Student: The target is the large ribosomal subunit protein uL16 from Pseudomonadota: MLQPTRLKYRKQQKGRNTGIATRGNKVSFGEFGLKAVGRGRLTARQIEAARRAMTRHIKRGGRIWIRVFPDKPITEKPIQVRMGGGKGNVEYYIAEIKPGKVLYEMDGVPEELAREAFELAAAKLPIPTTFVVRQVGQ

The starting binder is a nanobody: QVQLQESGGGLVQAGGSLRLSCVASGRTFNSYFDVWFRQAPGKERKFVAAIMADATKYAESVKGRFTISRDNAKNTVHLQMNSLKPEDTAVYYCHSLDLRRNKNYWGKGTQVTVSS

The predicted pose of the binder on its target:
Amino acid sequence: MLQPTRLKYRKQQKGRNTGIATRGNKVSFGEFGLKAVGRGRLTARQIEAARRAMTRHIKRGGRIWIRVFPDKPITEKPIQVRMGGGKGNVEYYIAEIKPGKVLYEMDGVPEELAREAFELAAAKLPIPTTFVVRQVGQ
Amino acid sequence: QVQLQESGGGLVQAGGSLRLSCVASGRTFNSYFDVWFRQAPGKERKFVAAIMADATKYAESVKGRFTISRDNAKNTVHLQMNSLKPEDTAVYYCHSLDLRRNKNYWGKGTQVTVSS
Repeated sequence: MLQPTRLKYRKQQKGRNTGIATRGNKVSFGEFGLKAVGRGRLTARQIEAARRAMTRHIKRGGRIWIRVFPDKPITEKPIQVRMGGGKGNVEYYIAEIKPGKVLYEMDGVPEELAREAFELAAAKLPIPTTFVVRQVGQ
Repeated sequence: QVQLQESGGGLVQAGGSLRLSCVASGRTFNSYFDVWFRQAPGKERKFVAAIMADATKYAESVKGRFTISRDNAKNTVHLQMNSLKPEDTAVYYCHSLDLRRNKNYWGKGTQVTVSS
């Protein structure tokens, strides 16, 4: 157990600082948040599907913030054929997500309703998530 | 069937402004991801700005000078371009991704030329 390894590698640990989002990792706008536990890619379609699921659930009871934006275009295929022809080959857009990134925030609803709405949103997303509450003053 | 038509391009002096419009006929609901790209001669198409719902994103080279907006009632996406530079010279294309049907649409492009 004692280290034959790490060492050197461990402290740095790495992981800690690199395994966690350093920006957008705290609930900042609402009272409740949906935070990524896993790492992965969210497509624009997934982001919108989750937003719609929450909006339908809370109807007119609250407000939702989207804290992710799918700014990376993905092309359909490595083009082997023409140079410069066939452009317009962007197939979809993604956001790359690190663990700890807050994906959505909500307020204006009871906590139980927010949890339910976030569960519906999580069902549309390809990475595991957790419910968080804004820390105010500790 | 969604069809996109850009307009508002033209020749303008450095420091000037243009407003591009992309009219999306046939569009039936608001689950779209709308993007402006530009392509300079001999170069690859490059991202300029995007809008989804009410969130926006800009390429670093245009941030603070360009503003993307959307008028859902008129099915129109706009790109307001201020403080134009010769480097902004390109054909500008609008791109619309239907997030429900997973369909991509492209406009034919509008030329923007910025002279010194």

Where do they meet?

Tutor: The target offers a helix bearing Ala44, Arg45, Ile47, Glu48 and Arg52, a loop with Phe69, Pro70 and Asp71, and a stretch from Lys87 to Tyr93. Numbering runs sequentially along each chain, without an antibody scheme. All structures and changes in binding here come from computation, not measurement.

Student: Does the nanobody with Ser31Val, Ala55Leu and Asn104Trp count as a gain, a loss or neutral for binding?

Tutor: A large predicted loss. Originally, binder Ser31 hydrogen-bonds to target Glu48, Ala55 lies against target Phe69, and Asn104 bonds to the backbone of target Glu91. The variant has no reliable placement, so lost bonds and added bulk are only possible causes.

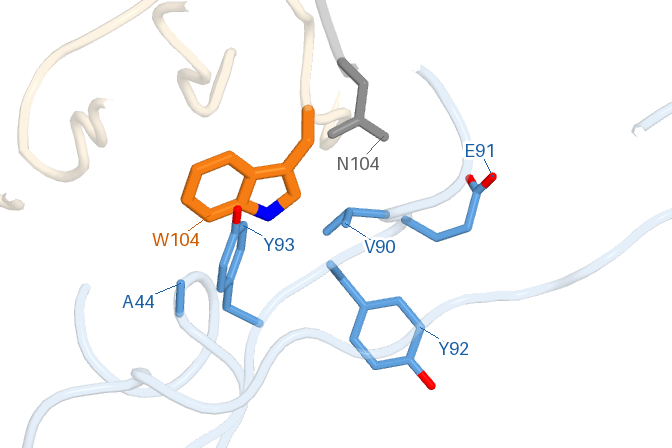
Asn104Trp near target Val90, Glu91 and Tyr93, with the old side chain gray, the new one orange and target residues blue. The close-ups each come from a single predicted structure, whose polar contacts are dashed; only those that persist from model to model count as bonds in the text.

Student: Do Phe33Val, Met52Val and Lys57Leu enhance binding?

Tutor: No, predicted binding is greatly diminished. The original side chains together cover target Ile47, Phe69, Pro70 and Tyr93, and binder Lys57 forms a salt bridge with target Asp71. No dependable complex emerges, perhaps because the valines cannot span that hydrophobic surface.

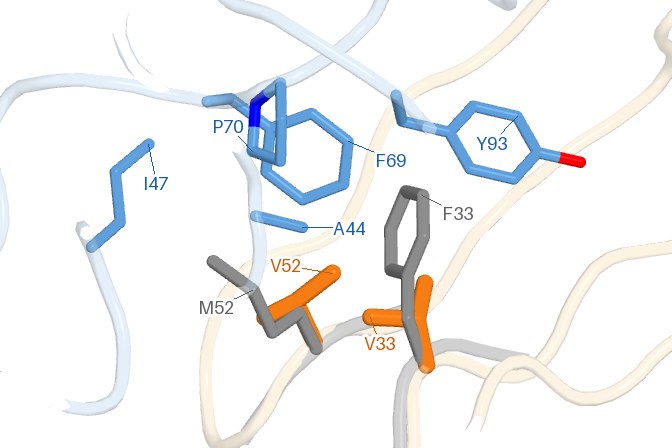
Phe33Val and Met52Val, laid onto the earlier pose, near target Ile47, Phe69, Pro70 and Tyr93.

Student: True or false: Ser31Asn, Val35Pro and Asn102Asp change binding very little.

Tutor: False; modelled binding deteriorates sharply. Binder Val35 originally touches target Tyr93, and Asn102 touches target Arg45. The new contacts are uncertain. Proline may disturb the nanobody's strand, but its effect is not isolated.

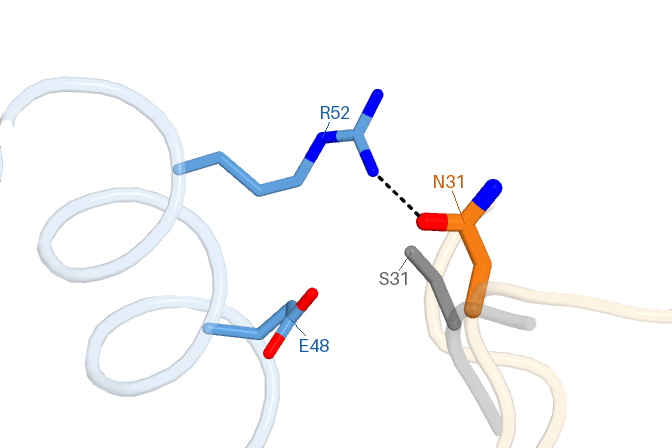
Ser31Asn beside target Glu48 and Arg52.

Student: Gain, loss or neutral for Val35Phe, Met52Leu and His95Met?

Tutor: A heavy computed loss, with no trustworthy arrangement. Binder His95 normally rests on target Val90 and hydrogen-bonds to target Tyr93. Methionine is a poor substitute in that bond, and phenylalanine at 35 might crowd the interface.

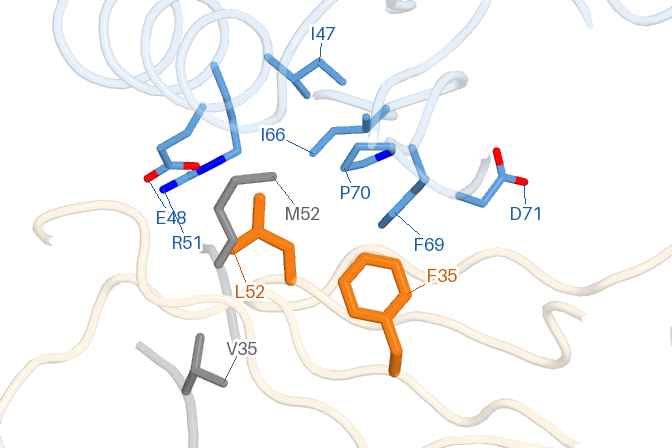
Met52Leu and Val35Phe with target Ile47, Glu48, Phe69 and Pro70.

Student: Does Phe33Val alone enhance binding?

Tutor: No, it is predicted to fall steeply, leaving the placement unresolved. Binder Phe33 spans target Phe69, Pro70 and Tyr93, and a short, branched valine probably lacks the reach. This replacement could by itself account for the second round.

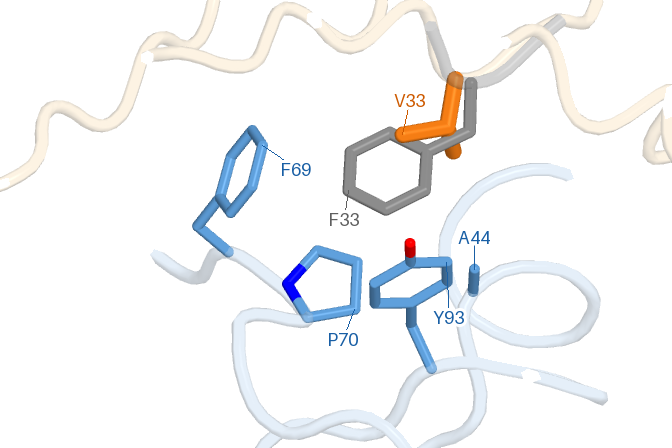
Phe33Val among target Phe69, Pro70 and Tyr93.

Student: True or false: Ser31Asp makes little difference.

Tutor: False; expected binding deteriorates. The new geometry is unclear, but replacing serine's hydrogen bond to target Glu48 with a second negative charge plausibly causes repulsion. The starting design remains the current lead.

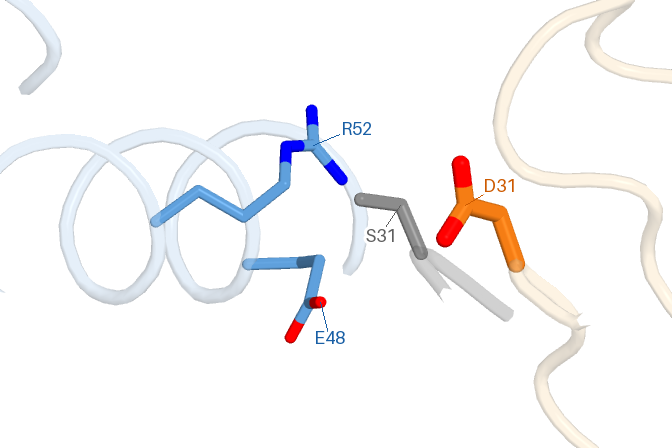
Ser31Asp beside target Glu48 and Arg52.

Student: How would you label Leu97Tyr: gain, loss or neutral?

Tutor: A predicted gain, and it becomes the current lead. Leucine only grazes target Tyr92 and Tyr93, whereas tyrosine settles against both and against target Arg45. The larger side chain seems to fill spare room. Elsewhere, binder Asn104 adds a bond to the backbone of target Val90, while binder Phe37 and Arg100 lose their packing against target Tyr93 and Arg52, respectively.

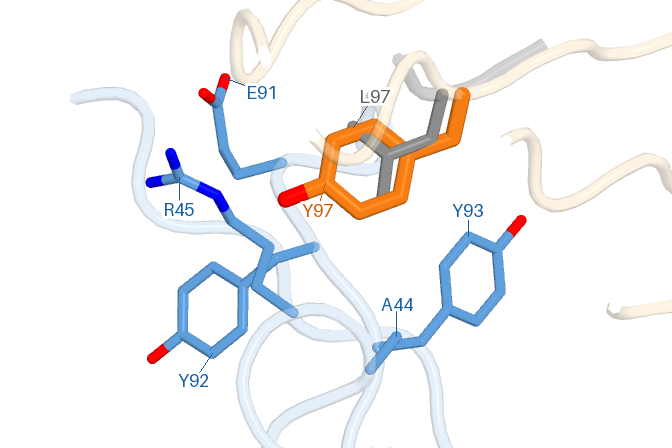
Leu97Tyr among target Arg45, Tyr92 and Tyr93.

Student: Is binding enhanced by adding Thr56Met and Arg100Lys?

Tutor: No, it is essentially unaltered in the model, so neither is kept. Binder position 56 only brushes target Phe69 either way. Lys100 avoids arginine's close approach to the like charge of target Arg52, without evident benefit, and retains the backbone hydrogen bond to target Arg45.

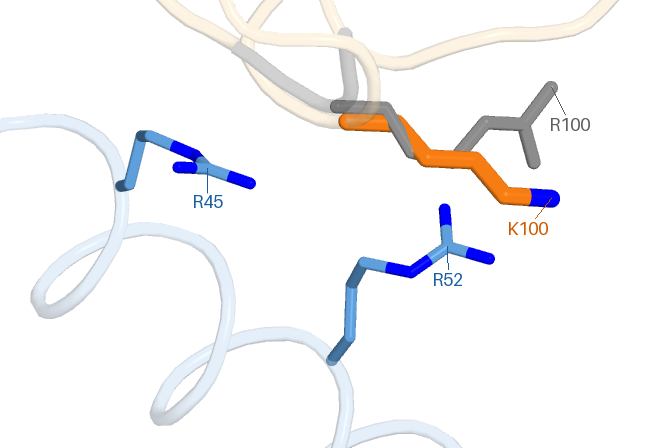
Arg100Lys near target Arg45 and Arg52.

Student: True or false: His95Lys with Leu99Phe leaves binding much the same.

Tutor: False; predicted binding deteriorates badly, and no credible pose remains. Binder Leu99 fits against target Ala44, Arg45 and Glu48, where phenylalanine may be too bulky. Lysine also brings a charge to histidine's place against target Val90 and Tyr93. Either could be responsible.

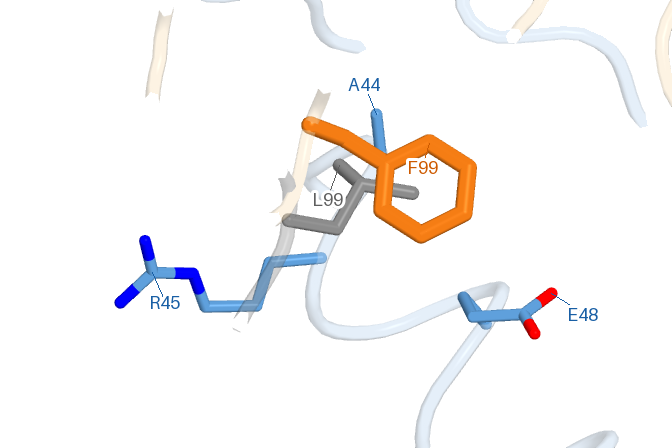
Leu99Phe beside target Ala44, Arg45 and Glu48.

Student: Are Tyr97Ser, Leu99Ala and Asn102Ile a gain, a loss or neutral?

Tutor: A large modelled loss. All three binder positions give up their packing on target Arg45, and Ser97 holds no lasting contact. The nanobody shifts, bringing its Tyr32 onto the helix while its Ser31 leaves target Glu48. The small side chains at 97 and 99 probably remove too much surface.

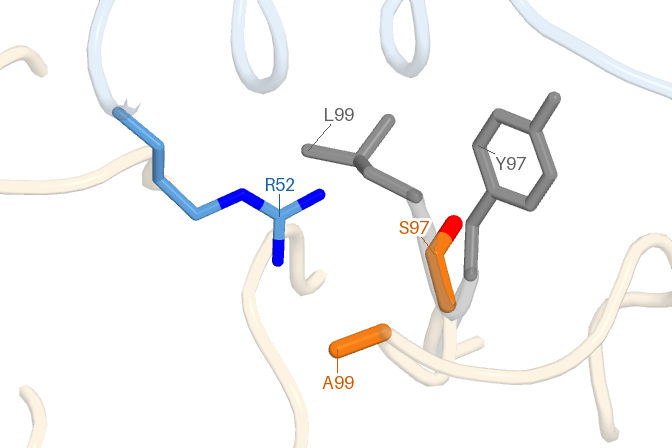
Leu99Ala and Tyr97Ser with target Arg52, the old binder laid onto the new pose.

Student: Do Phe33Leu, Ala53Asn and Arg100Leu enhance binding?

Tutor: Yes, computed binding is enhanced, and all three join the current lead. Binder Leu33 keeps target Phe69 and Tyr93, though not Pro70. Asn53 trades alanine's contact with target Arg51 for a hydrogen bond to target Glu48. Leu100 keeps the backbone bond and lies along target Arg52 without a competing positive charge. Binder Phe37 also regains target Tyr93, and Met52 reaches target Phe69. No single replacement can take the credit.

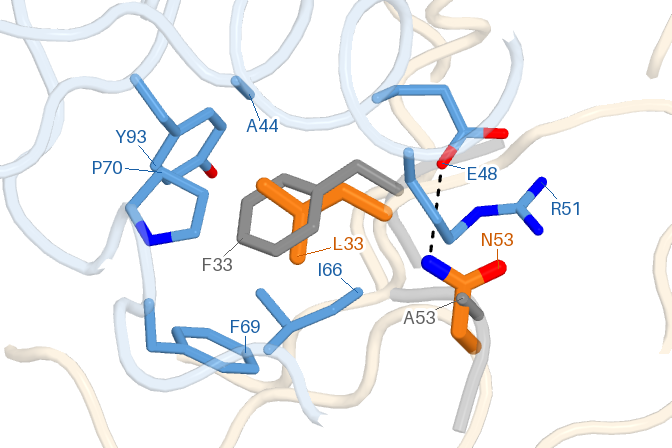
Phe33Leu and Ala53Asn with target Glu48, Arg51, Phe69 and Tyr93.

Student: True or false: Phe29His and Lys57Val hardly affect binding.

Tutor: False; predicted binding improves, and both are carried forward. Binder position 29 has no consistent contact before or after. Val57 stays on target Phe69 but gives up the salt bridge to target Asp71. Binder Met52 gains target Ile47 and Glu48, while Phe37 leaves target Tyr93. Closer packing on the helix may compensate, though the contacts give no clear explanation.

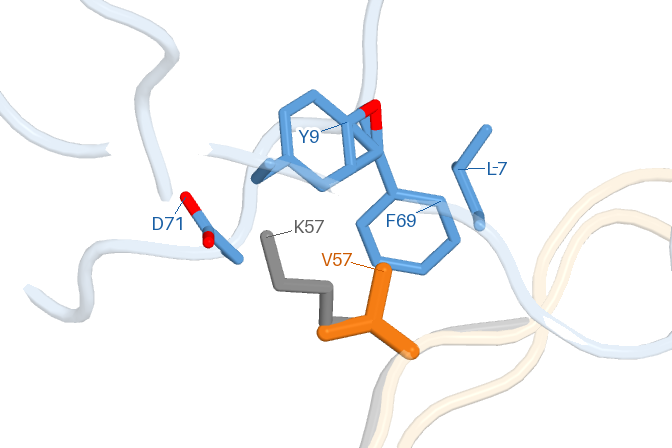
Lys57Val near target Phe69 and Asp71, the old binder laid onto the new pose.

Student: Gain, loss or neutral for Leu99Val with Asn102Arg?

Tutor: An expected loss. Binder Val99 touches the same helix residues but loses the backbone bond to target Arg45, and Arg102 puts a like charge beside that arginine. The pose moves, separating binder Met52 from the helix and Val35 from target Tyr93. Repulsion and the missing bond may both contribute.

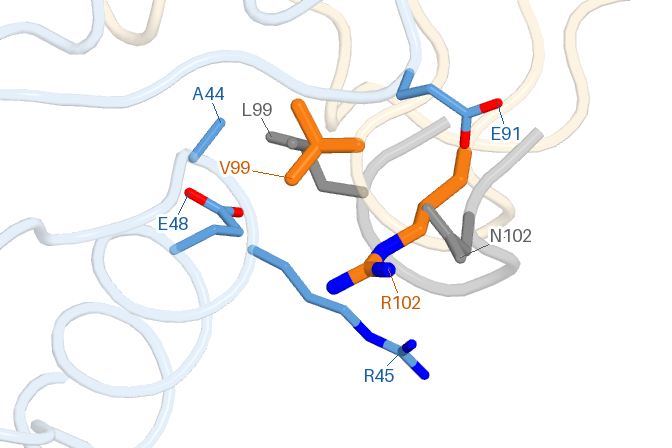
Leu99Val and Asn102Arg near target Ala44, Arg45 and Glu48.

Student: Is binding enhanced by Leu33Pro, Thr56Glu and Asn104His?

Tutor: No, it is much diminished in the prediction, with no convincing complex. Proline may undo binder Leu33's contacts with target Phe69 and Tyr93, and histidine may not reproduce Asn104's bonds to the target backbone. Binder Thr56 has little contact to lose.

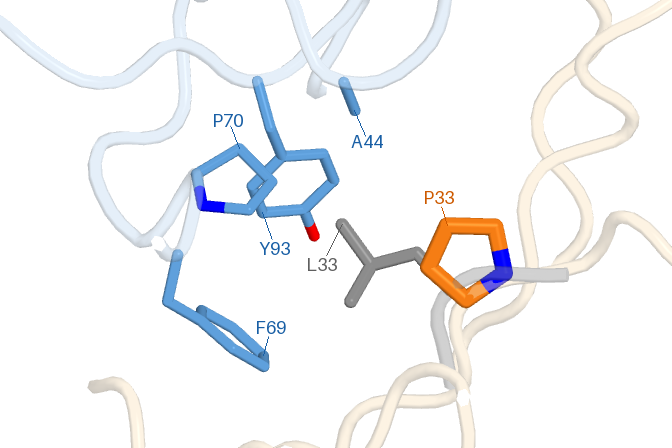
Leu33Pro, laid onto the earlier pose, near target Phe69, Pro70 and Tyr93.

Student: True or false: Ser31Thr and Tyr97Leu change little relative to the current lead.

Tutor: False; modelled binding deteriorates. Binder Thr31 touches target Glu48 without serine's hydrogen bond, and Leu97 merely skims target Tyr93. The nanobody shifts, and its Met52 and Leu100 lose packing on the helix. This agrees with the earlier advantage of tyrosine, although threonine may share the blame.

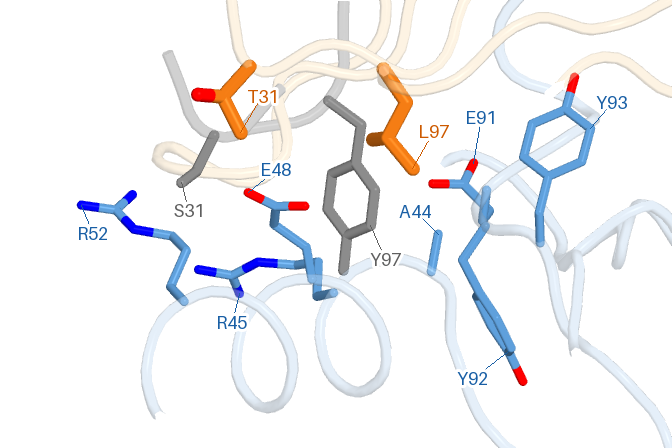
Tyr97Leu and Ser31Thr with target Arg45, Glu48, Tyr92 and Tyr93.

Student: Which label fits Tyr58Leu with Tyr97Met: gain, loss or neutral?

Tutor: Neutral by prediction, so the current lead stands. Binder position 58 makes no persistent contact either way. Met97 reaches target Arg45, Tyr92 and Tyr93 as tyrosine does, although the pose moves and binder Asn104 loses its bond to target Val90. Reach may matter more than an aromatic ring here.

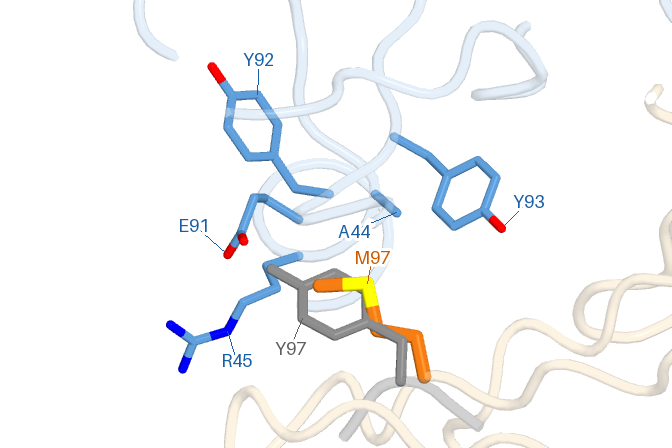
Tyr97Met among target Arg45, Tyr92 and Tyr93.

Student: Which design is best overall?

Tutor: The one carrying Phe29His, Phe33Leu, Ala53Asn, Lys57Val, Leu97Tyr and Arg100Leu. Its interface is modelled with confidence, and it is predicted to bind far better than the start: QVQLQESGGGLVQAGGSLRLSCVASGRTHNSYLDVWFRQAPGKERKFVAAIMNDATVYAESVKGRFTISRDNAKNTVHLQMNSLKPEDTAVYYCHSYDLLRNKNYWGKGTQVTVSS

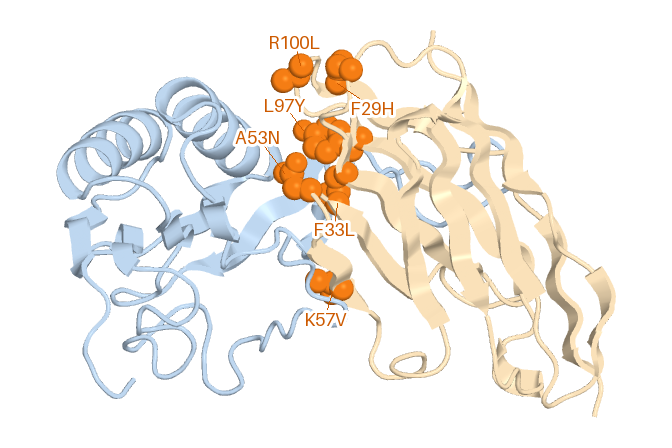
The final complex, with the target pale blue, the binder pale orange and side chains that differ from the start as orange spheres.

Student: What does this target want from a binder?

Tutor: The predictions favor a long side chain at binder position 97, tyrosine or perhaps methionine, spanning target Arg45, Tyr92 and Tyr93. Around target Phe69 and Tyr93 they favor hydrophobic cover: leucine or phenylalanine at binder 33, supported by Val35, Met52 and Val57. Binder Leu99 and Leu100 lie along the helix, with their backbones bonded to target Arg45.

The favored design also places polar groups precisely: binder Ser31 and Asn53 at target Glu48, His95 at target Tyr93, and Asn104 at the backbone of target Val90 and Glu91.

The predictions most directly disfavor valine at binder 33 and aspartate at 31. Combined replacements also suggest avoiding proline at 33 or 35, smaller side chains at 97 and 99, and positive charge next to target Arg45.